Target, the HTH-type transcriptional regulator YodB from Alphaproteobacteria: MKRKNCCPIAQALGVLGDKWSLIVLRDVIFGKKRHFNDLLASPEKISTNILSNRLKTLQQESLLCCSVDLENRRSKIYTPTEKAQDLVPVLVELYKWGEKYNDRADTAENPLQE
Starting binder, a 65-residue minibinder: SEIERKLRMLEAKMPMLLEMLHELEAEGDNSEETKEMKRRALSMMQATYKMYRRLQKAAEEEENQ

This is the structural model for those sequences.
């Protein structure tokens, strides 16, 4: 997609605007998950195909580094870059916002009683 | 080293705090007590992460001298 002097938020959504990218980053940064199989065990239950594609994209965008596991040379380790770690305040504020407004208790506002 | 020991402690603490948040979320309890526990766990996780970043950079500098 070609950029057109658009808002930096819109530019960031070109990288982060899917459901899974920030969830993967949460698990790498805070969950300290480093291996493919650990990342598959997310509470949101990401599929193998989606995770594989997201890891590739996050590497291409310089948010993750991929290296060889020194204890198991056939396994890969994904670590967050400085660029990814700068997203920590964004993850925290997104959690706060989601917690504040993700209140299902009265989506219909108690239709039988007021 | 002392820095590396502290890093390992912080690395263990962050996933524990994230798991605590997941457990509180899974209970679905909207009490003010539960909301306060979430706020405290999130604040602790953010503070732990900031300290981890500072020590991680210090450890990298020590290794590269």
């Amino acid at each position: 997609m070609k950029r057109k002097n658009c808002c930096p938020i819109a530019q960031a959504l070109g990288v982060l605007g899917d459901k899974w990218s920030l969830i993967v980053l949460r698990d790498v940064i805070f969950g300290k998950k480093r291996h493919f199989n650990d990342l598959l065990a997310s509470p949101e239950k990401i599929s193998t195909n989606i995770l594989s594609n997201r890891l590739k994209t996050l590497q291409q965008e310089s948010l993750l580094c991929c290296s060889v596991d020194l204890e198991n040379r056939r396994s890969k380790i994904y670590t967050p870059t400085e660029k990814a770690q700068d997203l920590v305040p964004v993850l925290v504020e997104l959690y706060k916002w989601g917690e504040k407004y993700n209140d299902r208790a009265d989506t219909a506002e108690n239709p039988l009683q007021e | 080293s002392e820095i590396e020991r502290k890093l390992r402690m912080l690395e263990a603490k962050m996933p524990m705090l994230l798991e605590m948040l997941h457990e509180l979320e899974a209970e679905g309890d909207n009490s003010e007590e539960t909301k306060e526990m979430k706020r405290r766990a999130l604040s602790m996780m953010q503070a732990t992460y900031k300290m981890y970043r500072r020590l991680q950079k210090a450890a990298e500098e020590e290794e590269n001298q």

Where does the binder sit? Its two helices, joined by a loop near Asn30, lie against a mostly helical face of the target. At one end are the target's Arg26, Ile29, Phe30 and Lys32; in the middle, Glu82, Gln85 and Val88; at the other end, Val92, Tyr95, Lys96 and Glu99. The surface mixes greasy patches with charges of both signs.

How are the changes judged? Nobody has measured binding here: every structure and every effect below comes from a structure prediction model. Each step alters the running best, and its changes are carried forward only if the new design is predicted to bind better.

## Step 1: Glu11 and Tyr49

Is serine in place of Glu11, with threonine in place of Tyr49, predicted to bind worse than the running best? Glu11 lies against the target's Lys32. Tyr49 covers the target's Ile29, Phe30 and Val88 and hydrogen-bonds to Gln85, including its backbone.

Yes, much worse, by prediction, so the starting design stays. The model finds no reliable placement, leaving no new contacts to read. Losing a negative charge near a lysine and a large aromatic ring may both matter; the pair cannot be separated.

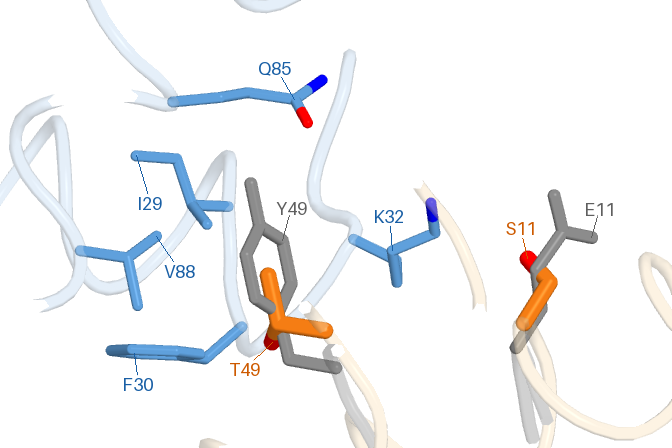
Threonine in place of Tyr49 and serine in place of Glu11, near the target's Ile29, Phe30, Lys32, Gln85 and Val88; old side chains are gray, new ones orange and target residues blue. These views use one predicted model apiece and draw its polar contacts as dashes; the text goes by what most predictions agree on, which may be fewer bonds.

## Step 2: Leu42

Where does tyrosine in place of Leu42 land relative to the running best? The leucine, on the second helix, nestles against the target's Val92, Tyr95 and Lys96.

Far below it in predicted binding, and the change is dropped. The variant's pose is too uncertain to give contacts. Perhaps the bulkier, more polar side chain does not fit where leucine did.

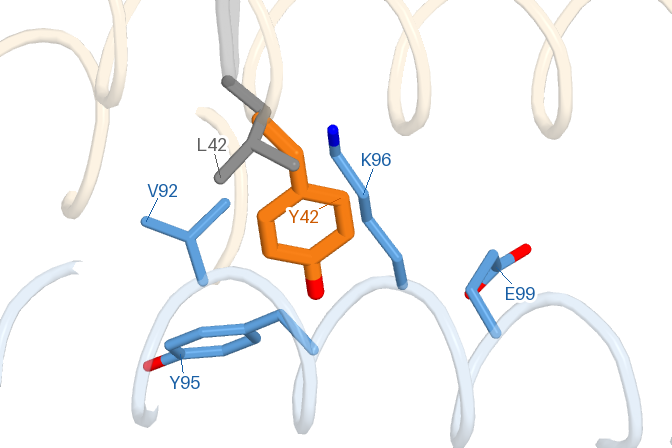
Tyrosine in place of Leu42, with the target's Val92, Tyr95, Lys96 and Glu99.

## Step 3: Asn30

Does arginine in place of Asn30 leave the predicted affinity intact? The asparagine, in the loop between the helices, only grazes the target's Asp103 and Ala105.

No, predicted affinity increases, and Arg30 joins the running best. The arginine now rests against the target's Ala105. Its greater reach probably helps, and its positive charge should suit a neighborhood that includes the acidic Asp103.

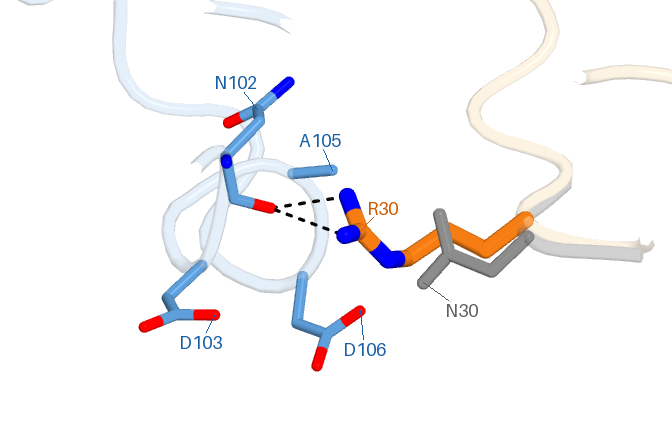
Arginine in place of Asn30, with the target's Asn102, Asp103, Ala105 and Asp106.

## Step 4: Glu25 and Met45

Is proline in place of Glu25, with tyrosine in place of Met45, predicted to bind worse than the running best? Glu25 hydrogen-bonds to the target's Tyr95 and lies against it; Met45 touches the target's Phe30.

Yes, far worse, the model predicts, and the running best is unchanged. No dependable pose emerges. Proline tends to disrupt helices, and Glu25 sits in one, so that is a likely contributor, though the tyrosine's share is unknown.

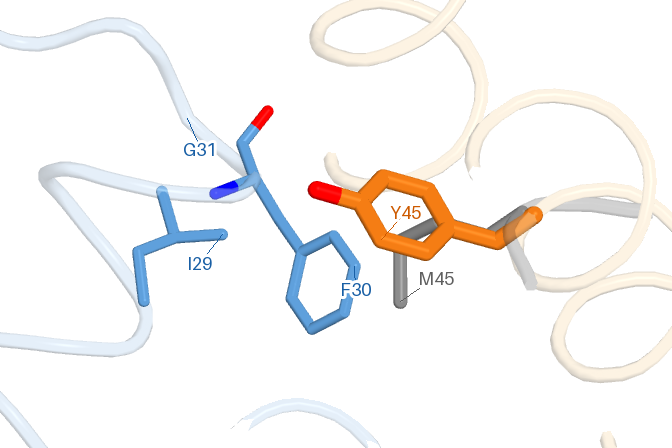
Tyrosine in place of Met45, laid onto the earlier design's pose, with the target's Ile29, Phe30 and Gly31.

## Step 5: His22, Met45 and Tyr52

Where does the design with isoleucine in place of His22, serine in place of Met45 and glutamate in place of Tyr52 land? His22 touches the target's Pro43, Met45 meets Phe30, and Tyr52 hydrogen-bonds to Lys32.

Well below the running best, by prediction, and none of the three is kept. The placement is again unreliable. Small, polar serine is probably a poor partner for the target's Phe30, but the step does not show which change costs most.

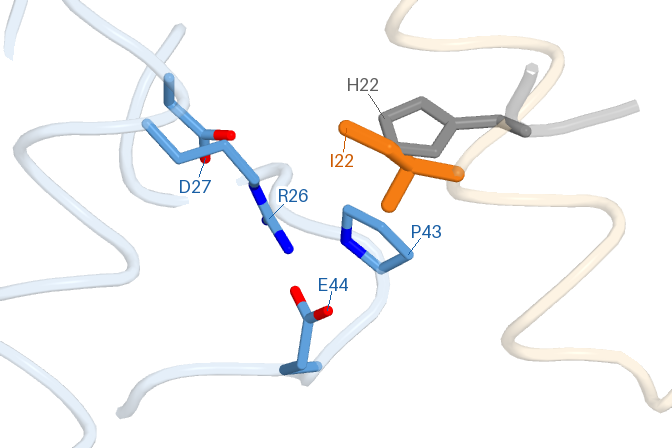
Isoleucine in place of His22, with the target's Arg26, Asp27, Pro43 and Glu44.

## Step 6: Glu11 and Arg30

Do tyrosine in place of Glu11 and glutamine in place of Arg30 leave the predicted affinity intact? Glu11 lies against the target's Lys32, and Arg30 against Ala105.

No, it drops sharply in the model, and the running best stands. Yet both new side chains keep those neighbors, while Tyr49 loses its hydrogen bond to the backbone of the target's Gln85. Each change removes a charge, which may be part of the cost.

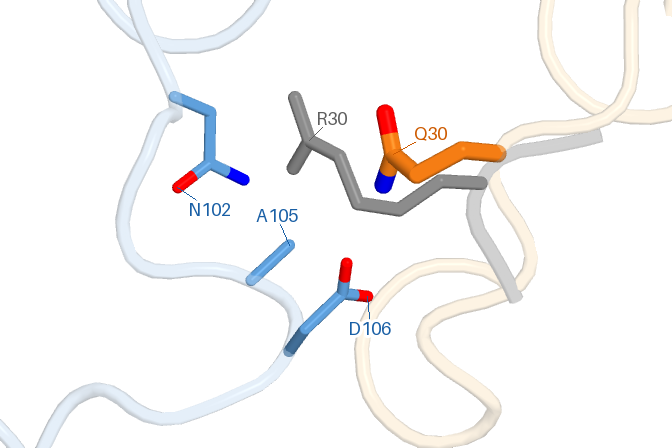
Glutamine in place of Arg30, with the target's Asn102, Ala105 and Asp106.

## Step 7: His22 and Tyr52

Is glutamine in place of His22, with tryptophan in place of Tyr52, predicted to bind worse than the running best? His22 touches the target's Pro43; Tyr52 hydrogen-bonds to Lys32.

No, about the same, as far as the model can tell, so the running best is retained. Gln22 still meets the target's Pro43, and Trp52 moves onto Gln85. That new contact may offset the lost hydrogen bond.

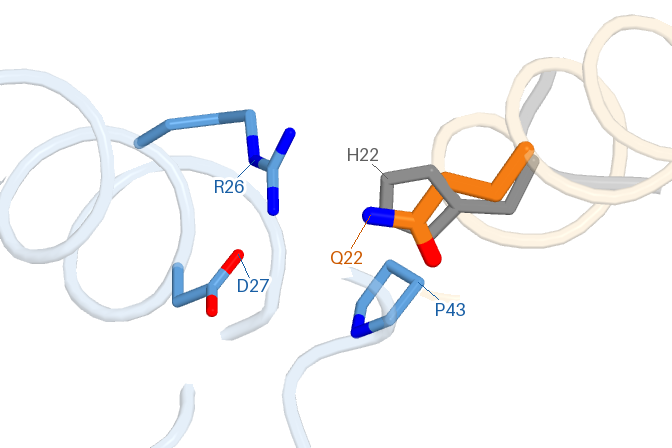
Glutamine in place of His22, with the target's Arg26, Asp27 and Pro43.

## Step 8: Leu18 and Leu21

Where do proline in place of Leu18 and valine in place of Leu21 put the design? Leu18 packs against the target's Arg26 and Phe30, and Leu21 against Tyr95.

Far below the running best in predicted binding, so both leucines stay. The model offers no trustworthy pose. Proline within the first helix is the likelier culprit, given its usual effect on helices, but valine is not cleared.

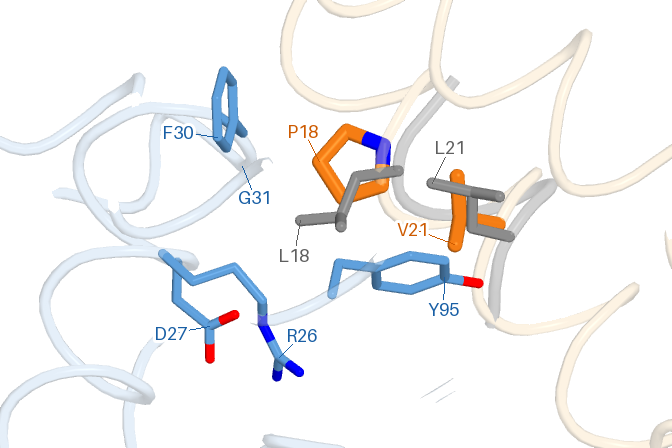
Proline in place of Leu18 and valine in place of Leu21, laid onto the earlier design's pose, with the target's Arg26, Asp27, Phe30, Gly31 and Tyr95.

## Step 9: Leu42 again

Does alanine in place of Leu42 leave the predicted affinity intact? The leucine touches the target's Val92, Tyr95 and Lys96.

No, predicted affinity drops, though less severely than with tyrosine here, and leucine remains. Alanine keeps Tyr95 and Lys96 but no longer reaches Val92. It is probably too small to fill the space.

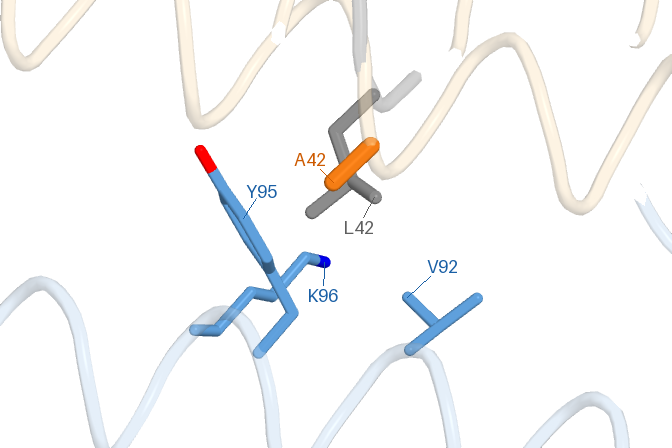
Alanine in place of Leu42, with the target's Val92, Tyr95 and Lys96.

## Step 10: Leu21 and Met45

Is a design with valine in place of Leu21 and glutamate in place of Met45 predicted to bind worse than the running best? Leu21 rests on the target's Tyr95, and Met45 on Phe30.

Yes, far worse in the model's ranking, and the running best carries on unaltered. No firm pose is available. A charged glutamate facing the target's greasy Phe30 is a plausible problem, but valine came with it.

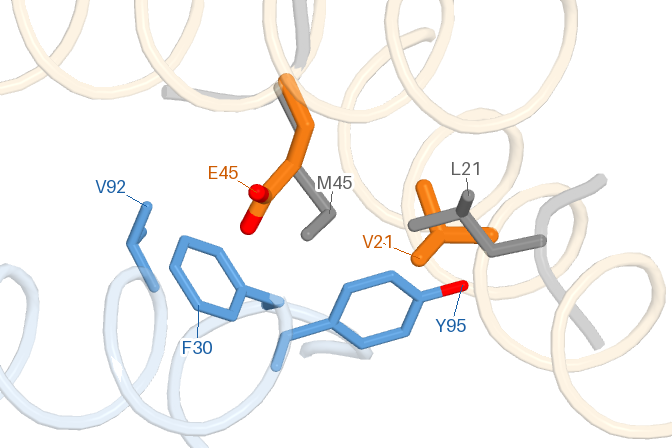
Glutamate in place of Met45 and valine in place of Leu21, laid onto the earlier design's pose, with the target's Phe30, Val92 and Tyr95.

## Step 11: His22, Leu42 and Tyr49

Where does the model rank tyrosine in place of His22, asparagine in place of Leu42 and alanine in place of Tyr49? His22 meets the target's Pro43, Leu42 covers Val92, Tyr95 and Lys96, and Tyr49 spans Ile29, Phe30 and Val88 while hydrogen-bonding to Gln85.

Far below the running best in predicted binding, so nothing is carried forward. The pose cannot be trusted. Two large side chains over greasy target residues give way to a polar one and a tiny one, which probably hurts.

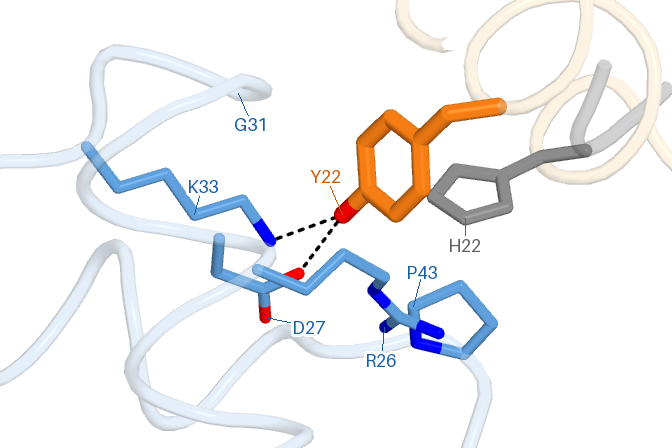
Tyrosine in place of His22, with the target's Arg26, Asp27, Gly31, Lys33 and Pro43.

## Step 12: Gln46 and Arg53

Do isoleucine in place of Gln46 and tyrosine in place of Arg53 leave the predicted affinity intact? Gln46 touches the target's Val92; Arg53 forms a salt bridge with Glu82 and lies on Gln85.

No, it falls a long way by prediction, and the running best holds. Ile46 keeps Val92 and Tyr53 keeps Gln85, but the salt bridge is gone. Losing that charge pairing is a likely reason, not an isolated one.

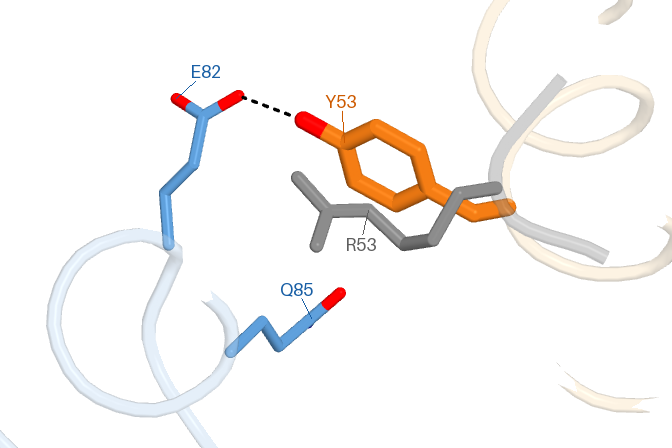
Tyrosine in place of Arg53, with the target's Glu82 and Gln85.

## Step 13: Leu18, Gln46 and Tyr49

Are isoleucine in place of Leu18, leucine in place of Gln46 and histidine in place of Tyr49 together predicted to bind worse than the running best? Leu18 touches the target's Arg26 and Phe30, Gln46 touches Val92, and Tyr49 covers Ile29, Phe30 and Val88 with hydrogen bonds to Gln85.

Yes, worse, the model suggests, so all three are set aside. Ile18 and Leu46 keep their predecessors' contacts. His49 loses the target's Ile29 and the bond to Gln85's backbone, perhaps because its ring is smaller.

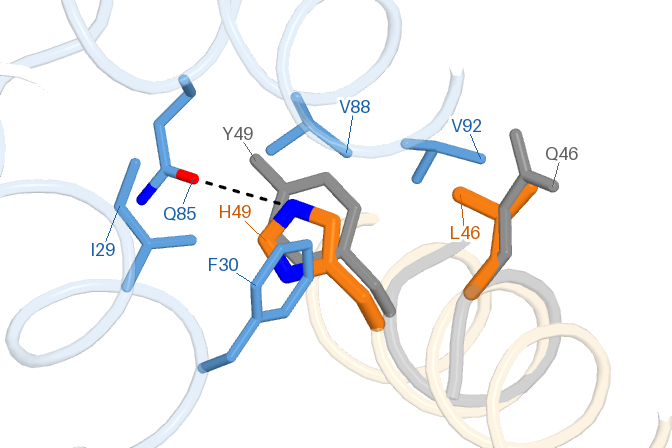
Histidine in place of Tyr49 and leucine in place of Gln46, with the target's Ile29, Phe30, Gln85, Val88 and Val92.

## Step 14: His22 and Tyr52

Where does valine in place of His22, with asparagine in place of Tyr52, fall? His22 lies against the target's Pro43, and Tyr52 hydrogen-bonds to Lys32.

Far below the running best in the prediction, which leaves that design in place. No reliable pose exists, and the old contacts do not explain so large a drop.

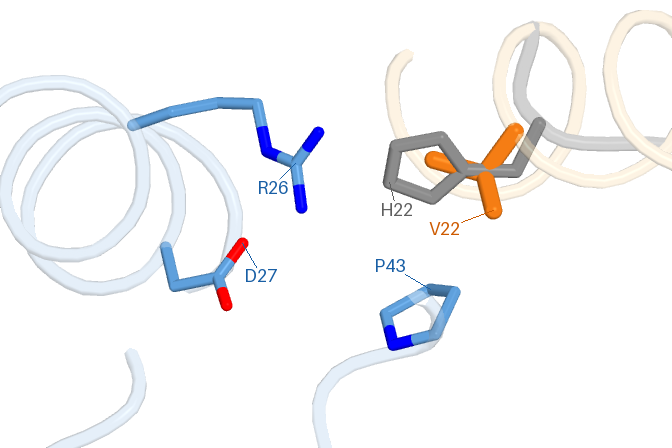
Valine in place of His22, with the target's Arg26, Asp27 and Pro43.

## Step 15: Met14 and Tyr52

Do isoleucine in place of Met14 and tryptophan in place of Tyr52 leave the predicted affinity intact? Met14 touches the target's Phe30 and Lys32; Tyr52 hydrogen-bonds to Lys32.

No, predicted affinity rises, and both changes enter the running best. Ile14 keeps the target's Phe30, Trp52 only skims Lys32 and Gln85, and Arg53 gains hydrogen bonds to the backbone of Glu82 and Gln85. Other contacts disappear, so the tally does not fully explain the gain.

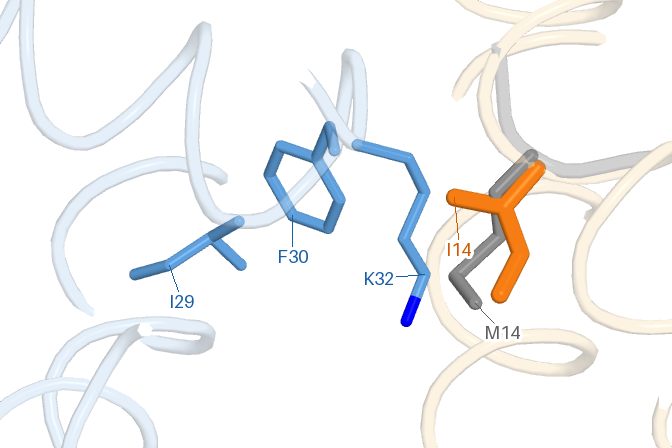
Isoleucine in place of Met14, with the target's Ile29, Phe30 and Lys32.

## Step 16: Leu42 once more

Is valine in place of Leu42 predicted to bind worse than the running best? The leucine still covers the target's Val92, Tyr95 and Lys96.

No, the prediction is about level, so leucine is kept. Valine holds all three contacts, probably because it is still greasy and close enough in size.

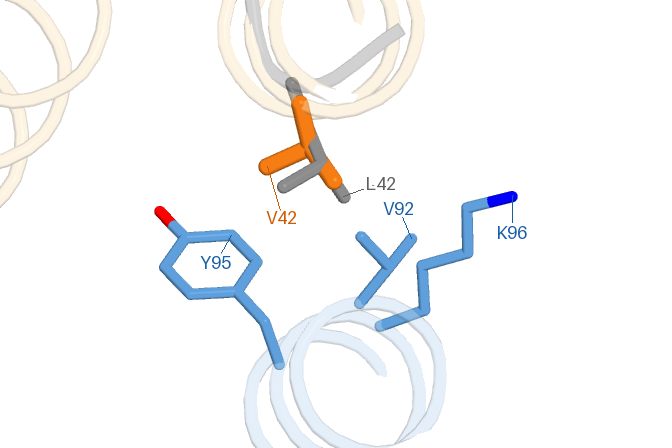
Valine in place of Leu42, with the target's Val92, Tyr95 and Lys96.

## Step 17: Leu21, Tyr49 and Arg53

Where do lysine in place of Leu21, asparagine in place of Tyr49 and lysine in place of Arg53 leave the design? Leu21 now just brushes the target's Tyr95. Tyr49 covers Ile29, Phe30, Gln85 and Val88, and hydrogen-bonds to Gln85. Arg53 pairs with Glu82 and Asp86 and hydrogen-bonds to the backbone of Glu82 and Gln85.

Far below the running best, by the model's estimate, and none is adopted. The pose is unreliable. Lys53 preserves the positive charge, so losing Tyr49's aromatic ring may weigh more, but the step cannot prove it.

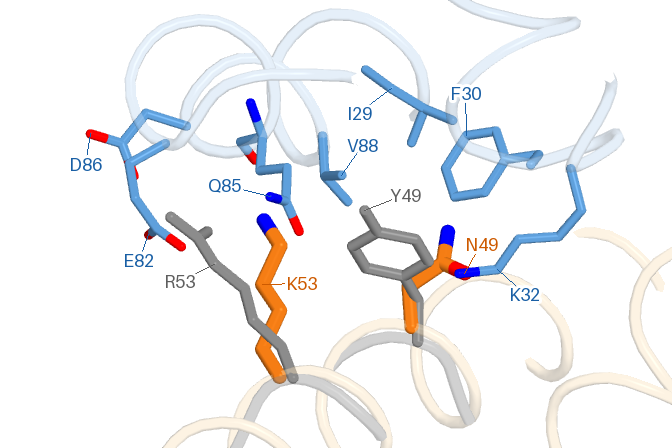
Asparagine in place of Tyr49 and lysine in place of Arg53, laid onto the earlier design's pose, with the target's Ile29, Phe30, Lys32, Glu82, Gln85, Asp86 and Val88.

## Step 18: Glu11, Glu25 and Lys35

Do aspartate in place of Glu11, aspartate in place of Glu25 and arginine in place of Lys35 leave the predicted affinity intact? Glu11 now skims the target's Lys32, Glu25 hydrogen-bonds to Tyr95 and lies on it, and Lys35 grazes Glu99.

No, it improves in the model, and all three are carried forward. Asp11 forms a salt bridge with the target's Lys32, a likely help. Asp25 keeps Tyr95 but sits near the like-charged Glu99, and Arg35 still only grazes Glu99.

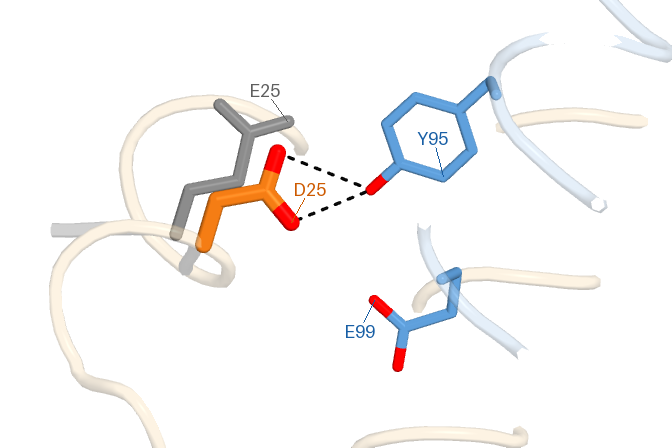
Aspartate in place of Glu25, with the target's Tyr95 and Glu99.

## Step 19: Met20, Arg39 and Gln56

Is the design with arginine in place of Met20, histidine in place of Arg39 and methionine in place of Gln56 predicted to bind worse than the running best? None of the three old residues has a steady contact with the target.

No, about the same in the model, so the running best remains. His39 merely grazes the target's Glu99, and the other two still touch nothing steadily. Positions this far from the contacts probably have little leverage.

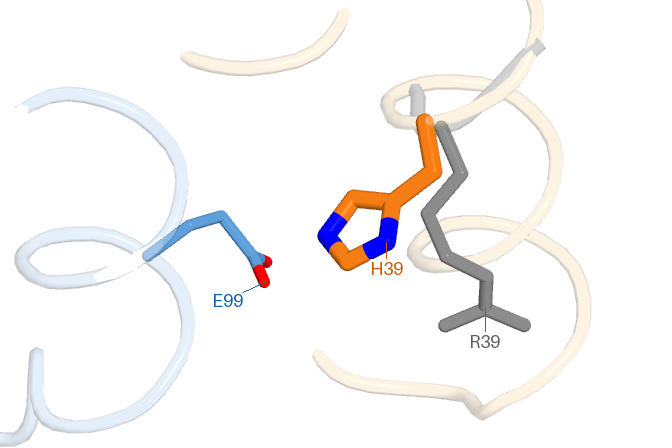
Histidine in place of Arg39, with the target's Glu99.

## What this target wants

Which design is the overall best? It is the one from step 18, predicted to bind far better than the start: SEIERKLRMLDAKIPMLLEMLHELDAEGDRSEETREMKRRALSMMQATYKMWRRLQKAAEEEENQ

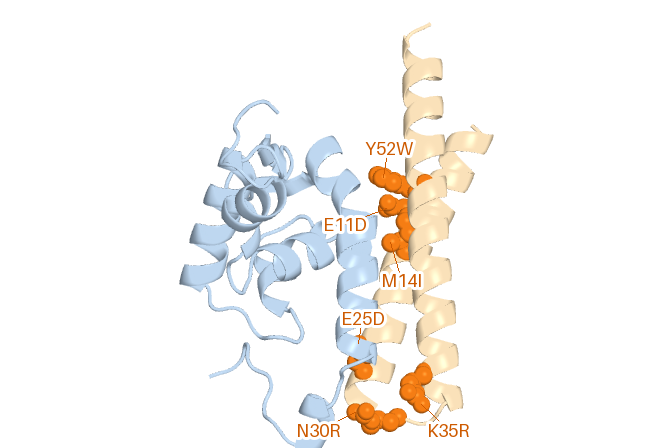
The whole final complex, with the target in pale blue, the binder in pale orange and the side chains that differ from the start as orange spheres.

What do the predictions favor? At position 42, a mid-sized greasy side chain facing the target's Val92, Tyr95 and Lys96: leucine and valine rank alike, alanine is worse and tyrosine much worse. At position 49, tyrosine over the target's Ile29, Phe30 and Val88; every replacement loses, though always alongside other changes. Met45, facing Phe30, follows the same pattern with the same doubt.

Where do charges belong? An acid at position 11 suits the target's Lys32, and arginine at 53 suits Glu82 and Asp86, though neither is tested alone. Arginine at 30, in the loop, is predicted to do better than asparagine, and that change is tested on its own. Lys38 pairs with the target's Glu99 in both the first and final designs and is never varied.

What is best avoided? Proline in the first helix appears only in heavy predicted losses, and polar or undersized replacements over the greasy patch fare poorly. His22 tolerates glutamine in one pairing, while isoleucine, valine and tyrosine there appear only in losing combinations. The predicted gain from Ile14 with Trp52 belongs to the pair, since neither is isolated.